# Substitutions in a minibinder against a ketosteroid isomerase-related protein

The target is a ketosteroid isomerase-related protein from *Roseibium alexandrii*.

Target sequence: MISRQGVRRLFAKQQTDNTGGFFERVRDDVHWEVMGSHPYAGTYTSKSALLEKAVRPLARKLNEGIVLSVEEVYLDGSVAVIELRALSSAKNGMPYTNTYCWVCTFDEDGMISRVRAYLDSALLAQVIDQN

Starting binder sequence: MVYLKVFSDGSGINFDFTKPFKSLTEAAKFLVKELKEKGVEIIMAMYYKNEDDDSVYDFILYDEDGNEYKYYAYDLENER

Co-folded model of the target and the binder:
């Protein structure tokens, strides 16, 4: 079980090595479900698939990649609920100001084994379609 | 407006500068551009208020391969 302090450290810079960031704690074989009815919706069964098929394609449509403000972290046992805001702009000039909720499940080693990602599908679909 | 001192602690590509920004988002975008000038293509930047010090922000940036680049920012206008 990961403590509330441990979850916050997932988004904090580690002072002694490069193991404290969010994606470092995501298992290579994570089950990451992106909710919605947009082209990137679906289940990704590895971190590399998520990066290749969702994160990089979205980032290429944005001027400075995906810029996320972590707003709140709620912890209950081995589950963390993370509220985030995207604060990016698309290459055609439209804002990409999405709101995300990631429901993260931690395994017994403190690694993230499952994520359910909720977001504004209409905005994401519009950005994908127009860029 | 925020007035930030931004630095790294020796990992990867190091920065140490003090600049005003319109917002924390603009500081994150600045870091993305600075890393691009160093040959690093950033796909995602995340930032949040440090749990232990409310005048400090953590910035964590990821390149195309998921490699992590970490920076701290002190908000100098929130000093005592």
């Amino acid at each position: 079980m990961i403590s509330r302090q441990g979850v916050r450290r997932l988004f904090a810079k580690q002072q002694t090595d490069n193991t404290g960031g969010f994606f470092e704690r995501v298992r290579d074989d994570v089950h990451w479900e992106v909710m919605g009815s947009h082209p990137y919706a679906g289940t990704y069964t590895s971190k590399s698939a998520l990066l290749e098929k969702a994160v990089r394609p979205l980032a290429r449509k944005l001027n400075e990649g995906i810029v996320l403000s972590v707003e709140e972290v709620y912890l209950d046992g081995s589950v963390a609920v993370i509220e985030l805001r995207a604060l990016s702009s698309a290459k055609n000039g439209m804002p990409y100001t999405n709101t995300y909720c990631w429901v993260c499940t931690f395994d017994e080693d403190g690694m993230i084994s499952r994520v359910r990602a909720y977001l504004d599908s209409a905005l994401l679909a519009q950005v994908i379609d127009q860029n | 407006m925020v007035y930030l001192k931004v630095f790294s602690d020796g990992s990867g590509i190091n920065f140490d500068f003090t600049k005003p920004f319109k917002s924390l988002t603009e500081a994150a975008k600045f870091l993305v551009k600075e890393l691009k000038e160093k040959g690093v293509e950033i796909i995602m930047a995340m930032y949040y208020k440090n749990e232990d010090d409310d005048s400090v922000y953590d910035f964590i940036l990821y390149d195309e391969d998921g490699n992590e680049y970490k920076y701290y920012a002190y908000d100098l206008e929130n000093e005592r």

All structures and outcomes described here are computed predictions, and none has been tested experimentally.

## Design 1

With p.Ser8Phe + p.Ala28Arg + p.Val32Leu + p.Glu64Ala, the binder is predicted to bind far more weakly than the starting design, which remains the template. On binder helix 1, Arg28 presses against target Val67, which alanine only grazed, while Leu32 nearly loses valine's contact with target Glu64. Binder loop residue Ala64 keeps its backbone hydrogen bond to target Arg56, and position 8 stays unengaged. The binder shifts, perhaps displaced by the bulkier helix residues.

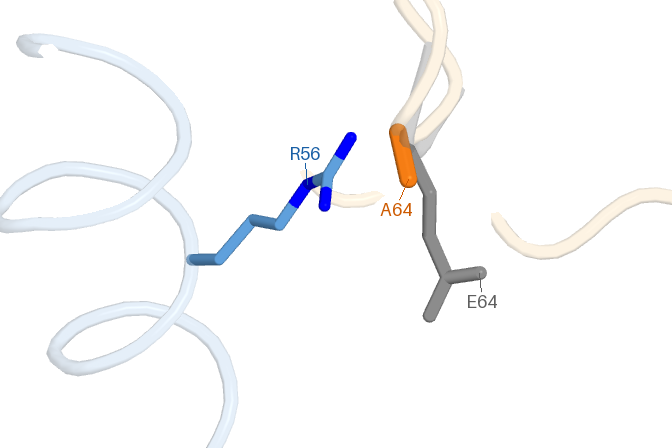
Binder p.Glu64Ala beside target Arg56, with the old side chain gray, the new one orange and the target blue. Dashes in these pictures mark polar contacts in a single prediction; the text counts only contacts that most of the models share.

## Design 2

The combination p.Lys29Ala + p.Tyr48Trp + p.Glu51Tyr + p.Glu64Arg underperforms the template in silico. Binder Tyr51 cannot keep glutamate's salt bridge to target Arg8, and binder Arg64 puts a positive charge near target Arg56. Both plausibly suit these arginines poorly, although Trp48 on binder strand 3 also gives up contact with target Ala12.

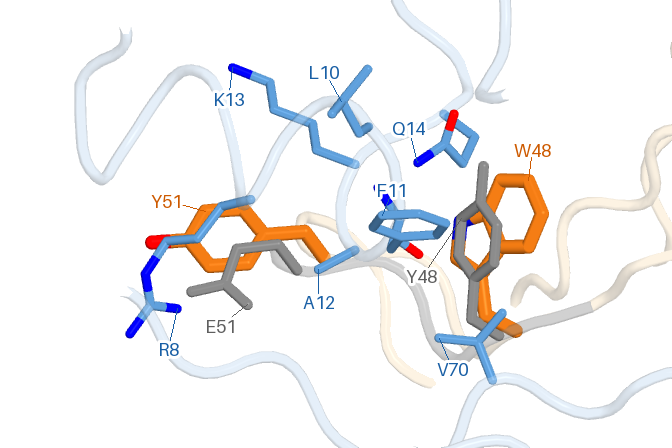
Binder p.Tyr48Trp + p.Glu51Tyr near target Arg8, Phe11, Ala12 and Val70.

## Design 3

The pair p.Tyr47Phe + p.Ile60Glu is predicted to bind more tightly and becomes the template. Phe47 on binder strand 3 retains the backbone hydrogen bonds to target Leu68 and Val70 and adds a nonpolar contact with target Leu87. On binder strand 4, Ile60 lay against target Phe11 and Ala12, whereas Glu60 meets target Gly21 and hydrogen-bonds to the backbone of Phe22, as a hydrocarbon side chain cannot. Either substitution could account for the gain.

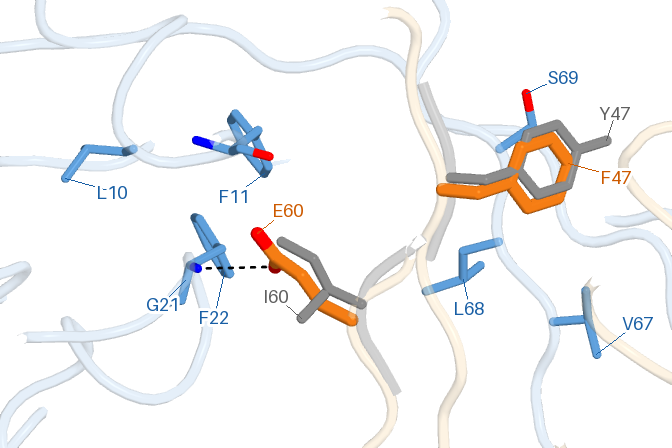
Binder p.Tyr47Phe + p.Ile60Glu with target Phe11, Gly21, Phe22, Leu68 and Ser69.

## Design 4

Introducing p.Thr25Tyr + p.Ile43Tyr + p.Phe47Met + p.Asn50Leu gives a design predicted to bind far worse. On binder strand 3, Tyr43 exchanges target Ala59 for Leu51, and Met47 loses the ring's packing against target Leu68 and Leu87. Binder Tyr25 newly reaches target Val67 and Ser69, and binder Leu50 reaches target Lys13. The binder also moves, suggesting that the added contacts come with a poorer overall fit.

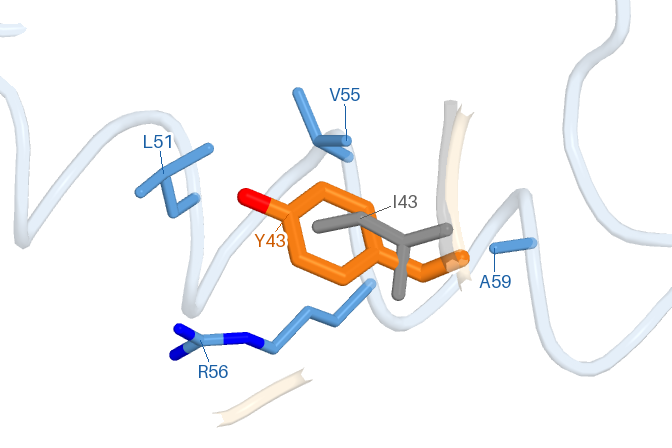
Binder p.Ile43Tyr among target Leu51, Val55, Arg56 and Ala59.

## Design 5

The set p.Val32Lys + p.Met44Tyr + p.Tyr62His + p.Lys70Trp underperforms by a wide margin in silico. In the template, binder Met44 and Tyr62 both rest against target Phe23, and binder Val32 meets target Glu64. Disturbed packing around Phe23 is conceivable, but the variant cannot be placed reliably on the target, so its contacts are unknown.

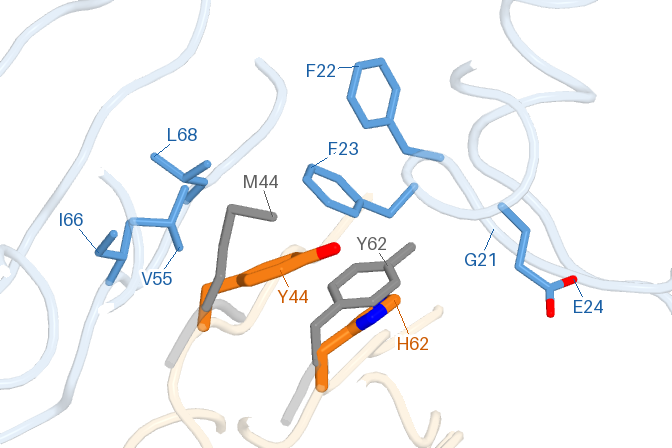
Binder p.Met44Tyr + p.Tyr62His around target Phe22, Phe23 and Leu68.

## Design 6

With p.Thr25Val + p.Ala28Leu + p.Ala45Gln + p.Tyr48Ser, the design is predicted to bind more weakly. Gln45 on binder strand 3 preserves alanine's backbone pairing with target Ile66 and Leu68 and adds contacts with target Glu64 and Val67. Binder Ser48 still touches target Val70. However, the binder shifts and its Met44 leaves target Leu68, possibly because larger residues at binder positions 28 and 45 are hard to accommodate.

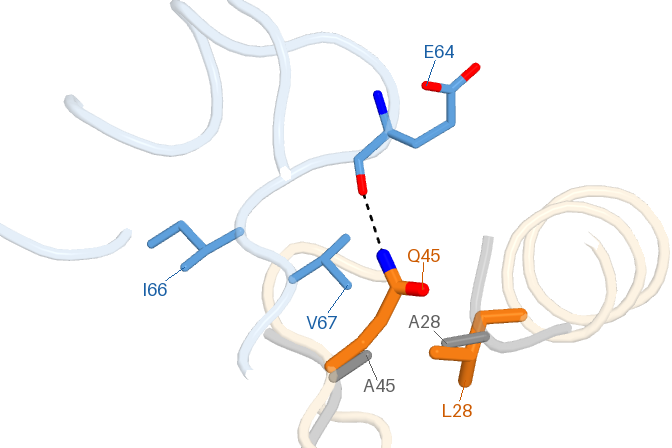
Binder p.Ala45Gln + p.Ala28Leu beside target Glu64, Ile66 and Val67.

## Design 7

The design carrying p.Phe47Ile + p.Glu60Met is predicted to bind much worse. Binder Ile47 keeps the backbone pairing but no longer packs against target Leu68, Ser69 or Leu87. Binder Met60 loses the hydrogen bond to target Phe22 and only brushes Gly21. The aromatic ring, the carboxylate or both therefore seem important.

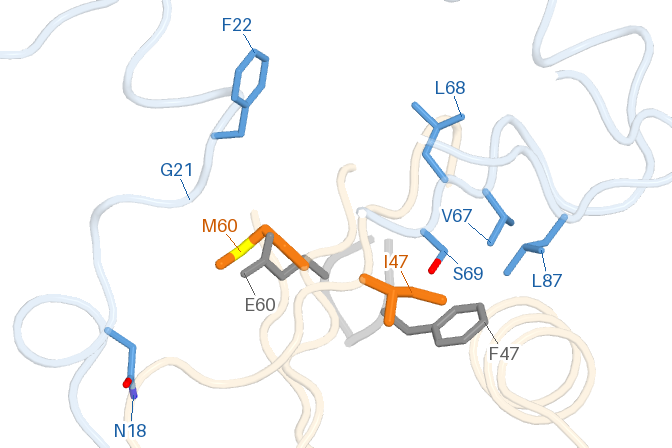
Binder p.Phe47Ile + p.Glu60Met with target Gly21, Phe22, Leu68, Ser69 and Leu87.

## Design 8

The pair p.Asp9Leu + p.Ile43Phe greatly underperforms in silico. Binder Ile43 sits against Val55, Arg56 and Ala59 of a target helix, whereas Phe43 meets target Leu51 and Val55. The ring may be too large for isoleucine's site. Binder loop position 9 makes no lasting contact in either form, though an indirect effect cannot be excluded.

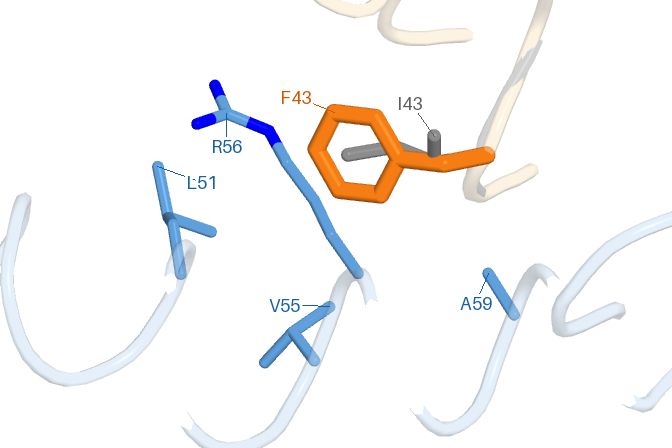
Binder p.Ile43Phe beside target Leu51, Val55, Arg56 and Ala59.

## Design 9

Combining p.Lys5Pro + p.Thr25Ala + p.Val32Ile + p.Phe47Tyr yields a design predicted to bind worse. Restoring the hydroxyl at binder position 47 coincides with losing its contact with target Leu87, while binder Ala25 and Ile32 keep their predecessors' partners. Pro5 makes no steady target contact but could destabilize binder strand 1, since proline lacks a backbone amide hydrogen.

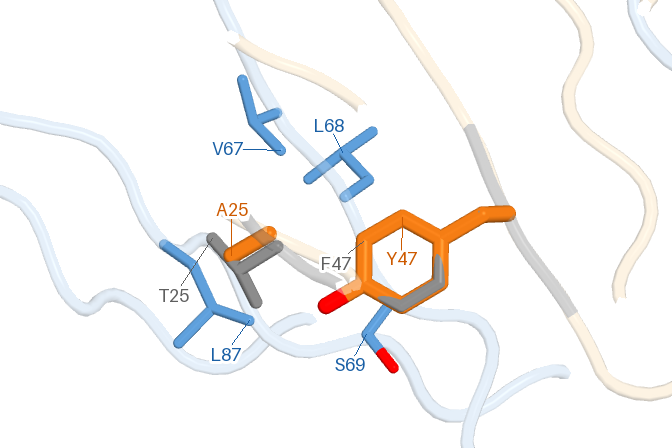
Binder p.Phe47Tyr + p.Thr25Ala near target Leu68, Ser69 and Leu87.

## Design 10

With p.Met46Arg + p.Tyr72Trp, the binder is predicted to bind far more weakly. Arg46 on binder strand 3 touches target Phe22 and Leu68 just as methionine did, and binder position 72 has no stable partner before or after. The contacts alone do not explain the loss, but placing a charge among hydrophobic residues is probably costly.

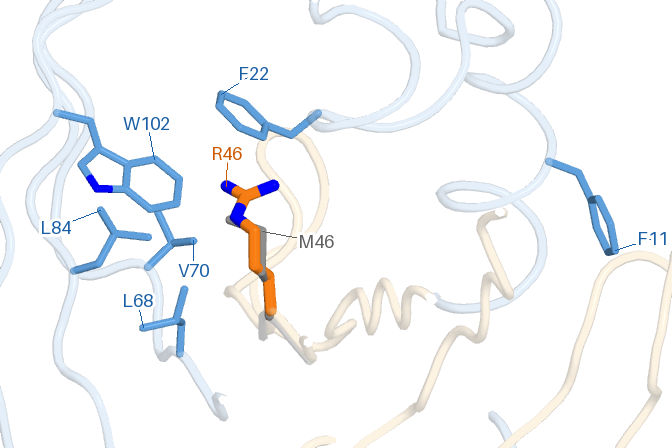
Binder p.Met46Arg among target Phe22, Leu68, Val70 and Trp102.

## Design 11

The pair p.Phe47Tyr + p.Tyr62Asp underperforms the template in silico. Binder Tyr47 again lacks the contact with target Leu87. On binder strand 4, Asp62 still touches target Phe23 but loses tyrosine's hydrogen bond to its backbone, perhaps for lack of reach. A new salt bridge from binder Glu60 to target Arg25 apparently does not compensate.

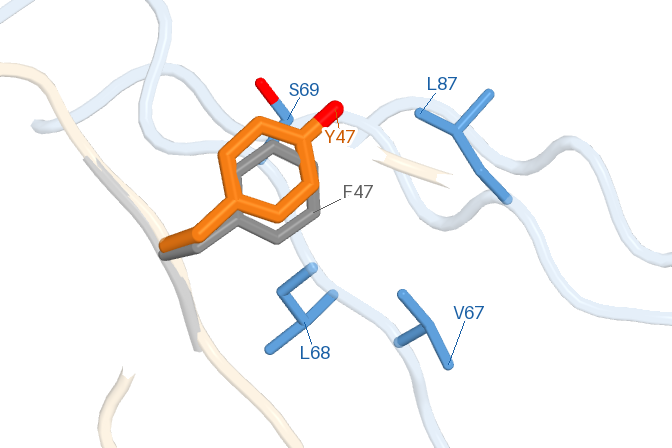
Binder p.Phe47Tyr with target Val67, Leu68, Ser69 and Leu87.

## Design 12

The design with p.Glu51Lys + p.Asp52Asn + p.Tyr62Lys + p.Glu68Arg is predicted to bind more weakly. Binder Lys62 gains a salt bridge to target Glu24, and Arg68 on binder strand 5 removes a negative charge close to it. In exchange, their hydrogen bonds to the target backbone at Phe23 and Gly21 disappear, as does the salt bridge from binder Asp52 to target Arg9. These losses may outweigh the better charge match.

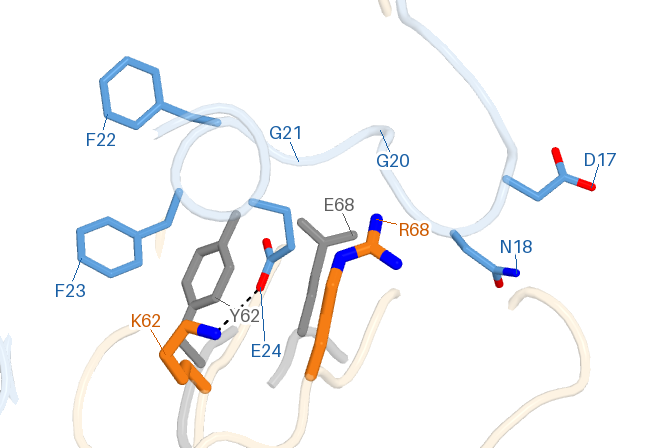
Binder p.Glu68Arg + p.Tyr62Lys near target Gly21, Phe23 and Glu24.

## Design 13

The set p.Ile43Phe + p.Ala45Lys + p.Glu60Gly + p.Glu68Asp is predicted to bind far worse. It enlarges two binder residues that paired with the target strand at Ile66 and shortens two that bonded to target Phe22 and Gly21. No dependable arrangement of the complex emerges, so the cause remains unresolved.

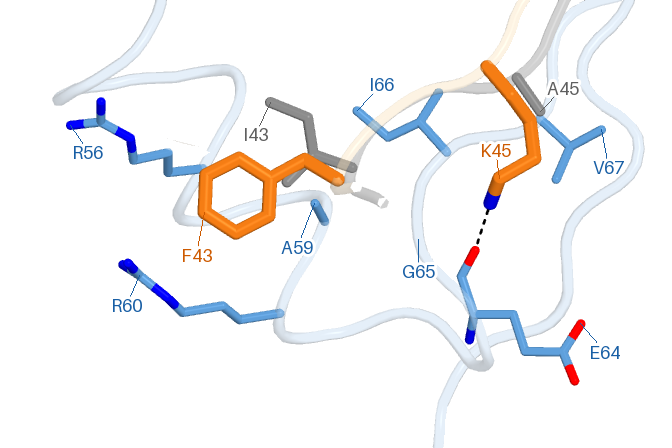
Binder p.Ile43Phe + p.Ala45Lys with target Arg56, Ala59, Ile66 and Val67.

## Design 14

With p.Thr25Ala + p.Glu64Asp, the design is predicted to bind about as well as the template, which is retained. Binder Ala25 maintains the contact with target Leu87. Binder Asp64 keeps the backbone hydrogen bond to target Arg56, and its salt bridge moves from target Arg60 to Arg56. Either acid appears to suit this basic patch.

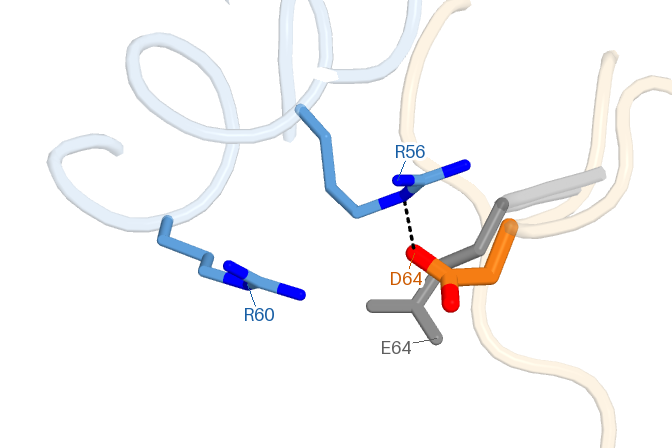
Binder p.Glu64Asp beside target Arg56 and Arg60.

## Design 15

The pair p.Phe47Leu + p.Glu64Tyr underperforms heavily in silico. Binder Leu47 contacts target Leu68 and Ser69 but not Leu87. Binder Tyr64 lies against target Arg56 and Arg60 without glutamate's salt bridge. Losing either the ring or the charge could be responsible.

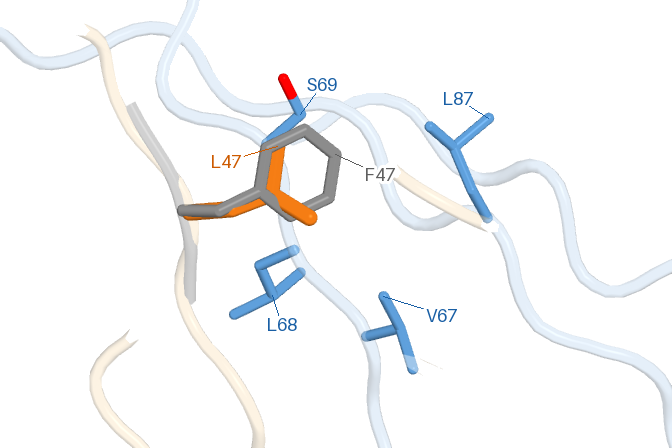
Binder p.Phe47Leu near target Leu68, Ser69 and Leu87.

## Design 16

The combination p.Asn50Asp + p.Glu51Ala + p.Lys70Pro + p.Glu77Thr outperforms the template in silico and replaces it. In the binder loop after strand 3, Asp50 grazes target Ala12 and Lys13 where asparagine had no lasting contact, and Ala51 settles against target Arg8, which glutamate only brushed. An acid near Lys13 may be favorable. Binder positions 70 and 77 remain unengaged, and these small changes do not clearly explain the gain.

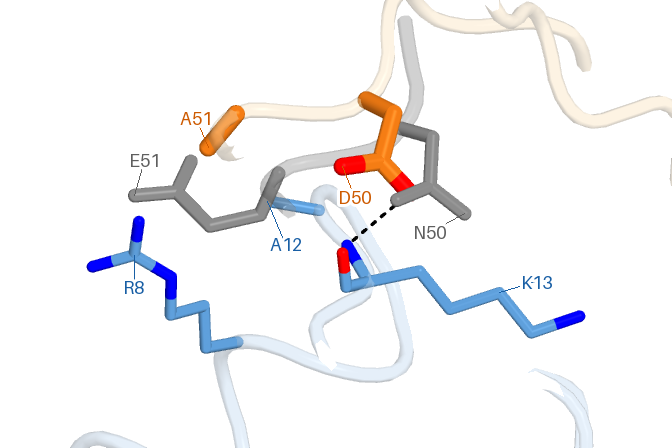
Binder p.Glu51Ala + p.Asn50Asp with target Arg8, Ala12 and Lys13.

## Design 17

Adding p.Ala45Phe + p.Glu68Gln gives a design predicted to bind much more weakly. Binder Gln68 preserves glutamate's hydrogen bonds to target Gly21 and Glu24, and binder Phe45 adds packing against target Val67. Yet the binder shifts, and its helix 1 loses contacts with target Leu87 and Glu64. As in design 6, bulk at position 45 may lever the binder out of place.

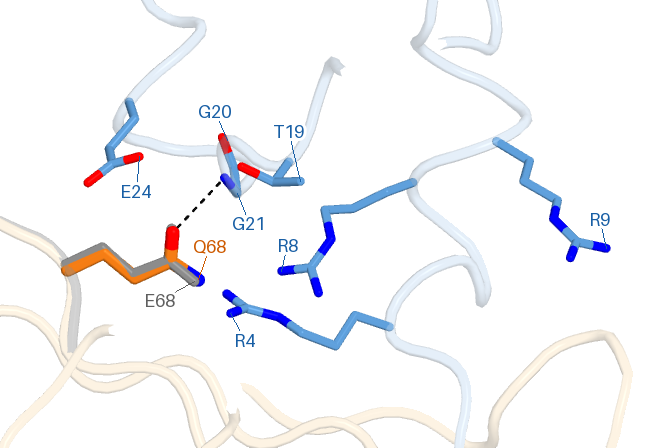
Binder p.Glu68Gln near target Gly20, Gly21 and Glu24.

## Design 18

The pair p.Asp50Glu + p.Asp52Met is predicted to bind far worse. Binder Asp52 formed a salt bridge with target Arg8 and a hydrogen bond with target Gln14, and methionine replaces neither. Binder Glu50 loses even the light contact with target Ala12 and Lys13. The loop seems to depend on short acidic side chains.

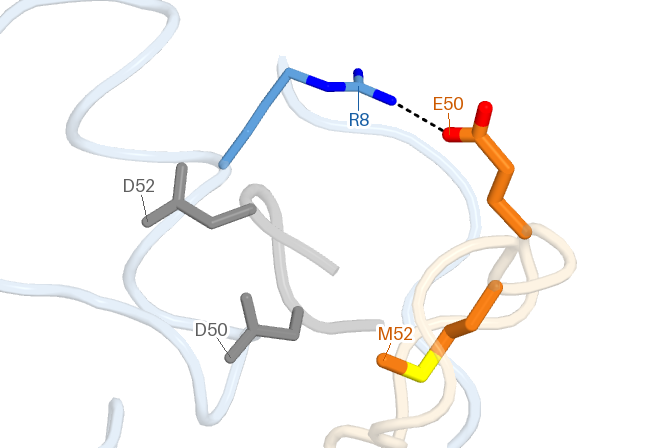
Binder p.Asp52Met + p.Asp50Glu near target Arg8, with the old binder superimposed on the new pose.

## Design 19

With p.Ile43Val + p.Asp58Glu, the design performs about the same in silico, and the template is kept. Binder Val43 retains isoleucine's contacts with target Val55, Arg56 and Ala59, suggesting that a smaller branched residue suffices. Glu58 on binder strand 4 only skims target Phe11, Ala12 and Lys13, much as aspartate skimmed Lys13.

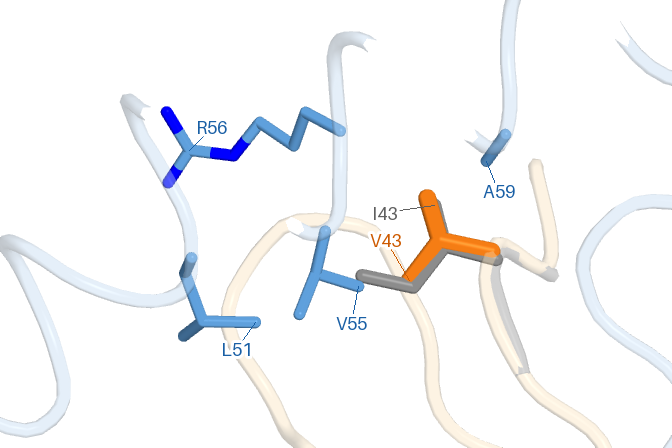
Binder p.Ile43Val among target Leu51, Val55, Arg56 and Ala59.

## The final design and the target's preferences

Design 16 is the best overall and is predicted to bind far more tightly than the starting binder. It carries p.Tyr47Phe + p.Asn50Asp + p.Glu51Ala + p.Ile60Glu + p.Lys70Pro + p.Glu77Thr.

Final binder sequence: MVYLKVFSDGSGINFDFTKPFKSLTEAAKFLVKELKEKGVEIIMAMFYKDADDDSVYDFELYDEDGNEYPYYAYDLTNER

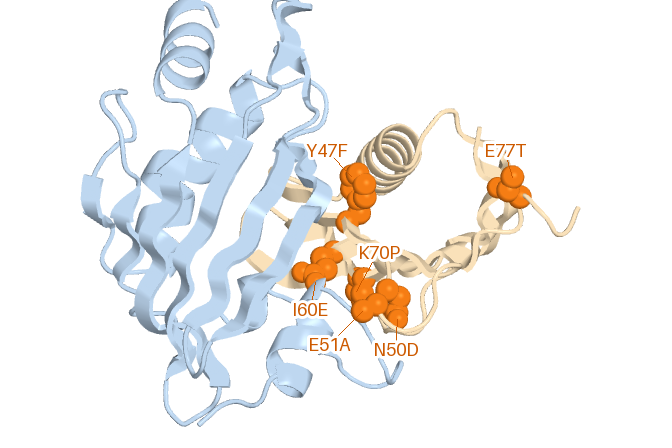
The final complex, with the target pale blue, the binder pale orange and side chains that differ from the start as orange spheres.

Because substitutions always come in groups, preferences at single positions are inferences. The predictions favor a binder whose strand 3 pairs, through the backbone of positions 43, 45 and 47, with target Ile66, Leu68 and Val70. Along this binder strand they favor isoleucine or valine at 43, a small residue at 45, phenylalanine at 47, and nonpolar methionines at 44 and 46 facing target Phe22, Phe23 and Leu68.

Around that core, they favor binder Glu60, Tyr62 and Glu68 hydrogen-bonding to the target backbone from Gly21 to Phe23, together with aspartates at binder positions 50 and 52 and either acid at 64, near the target's basic residues. They argue against aromatic rings at binder position 43, bulk at 45, charge at 46, aliphatic replacements at 47, and removal of the acids at 52, 60 and 64.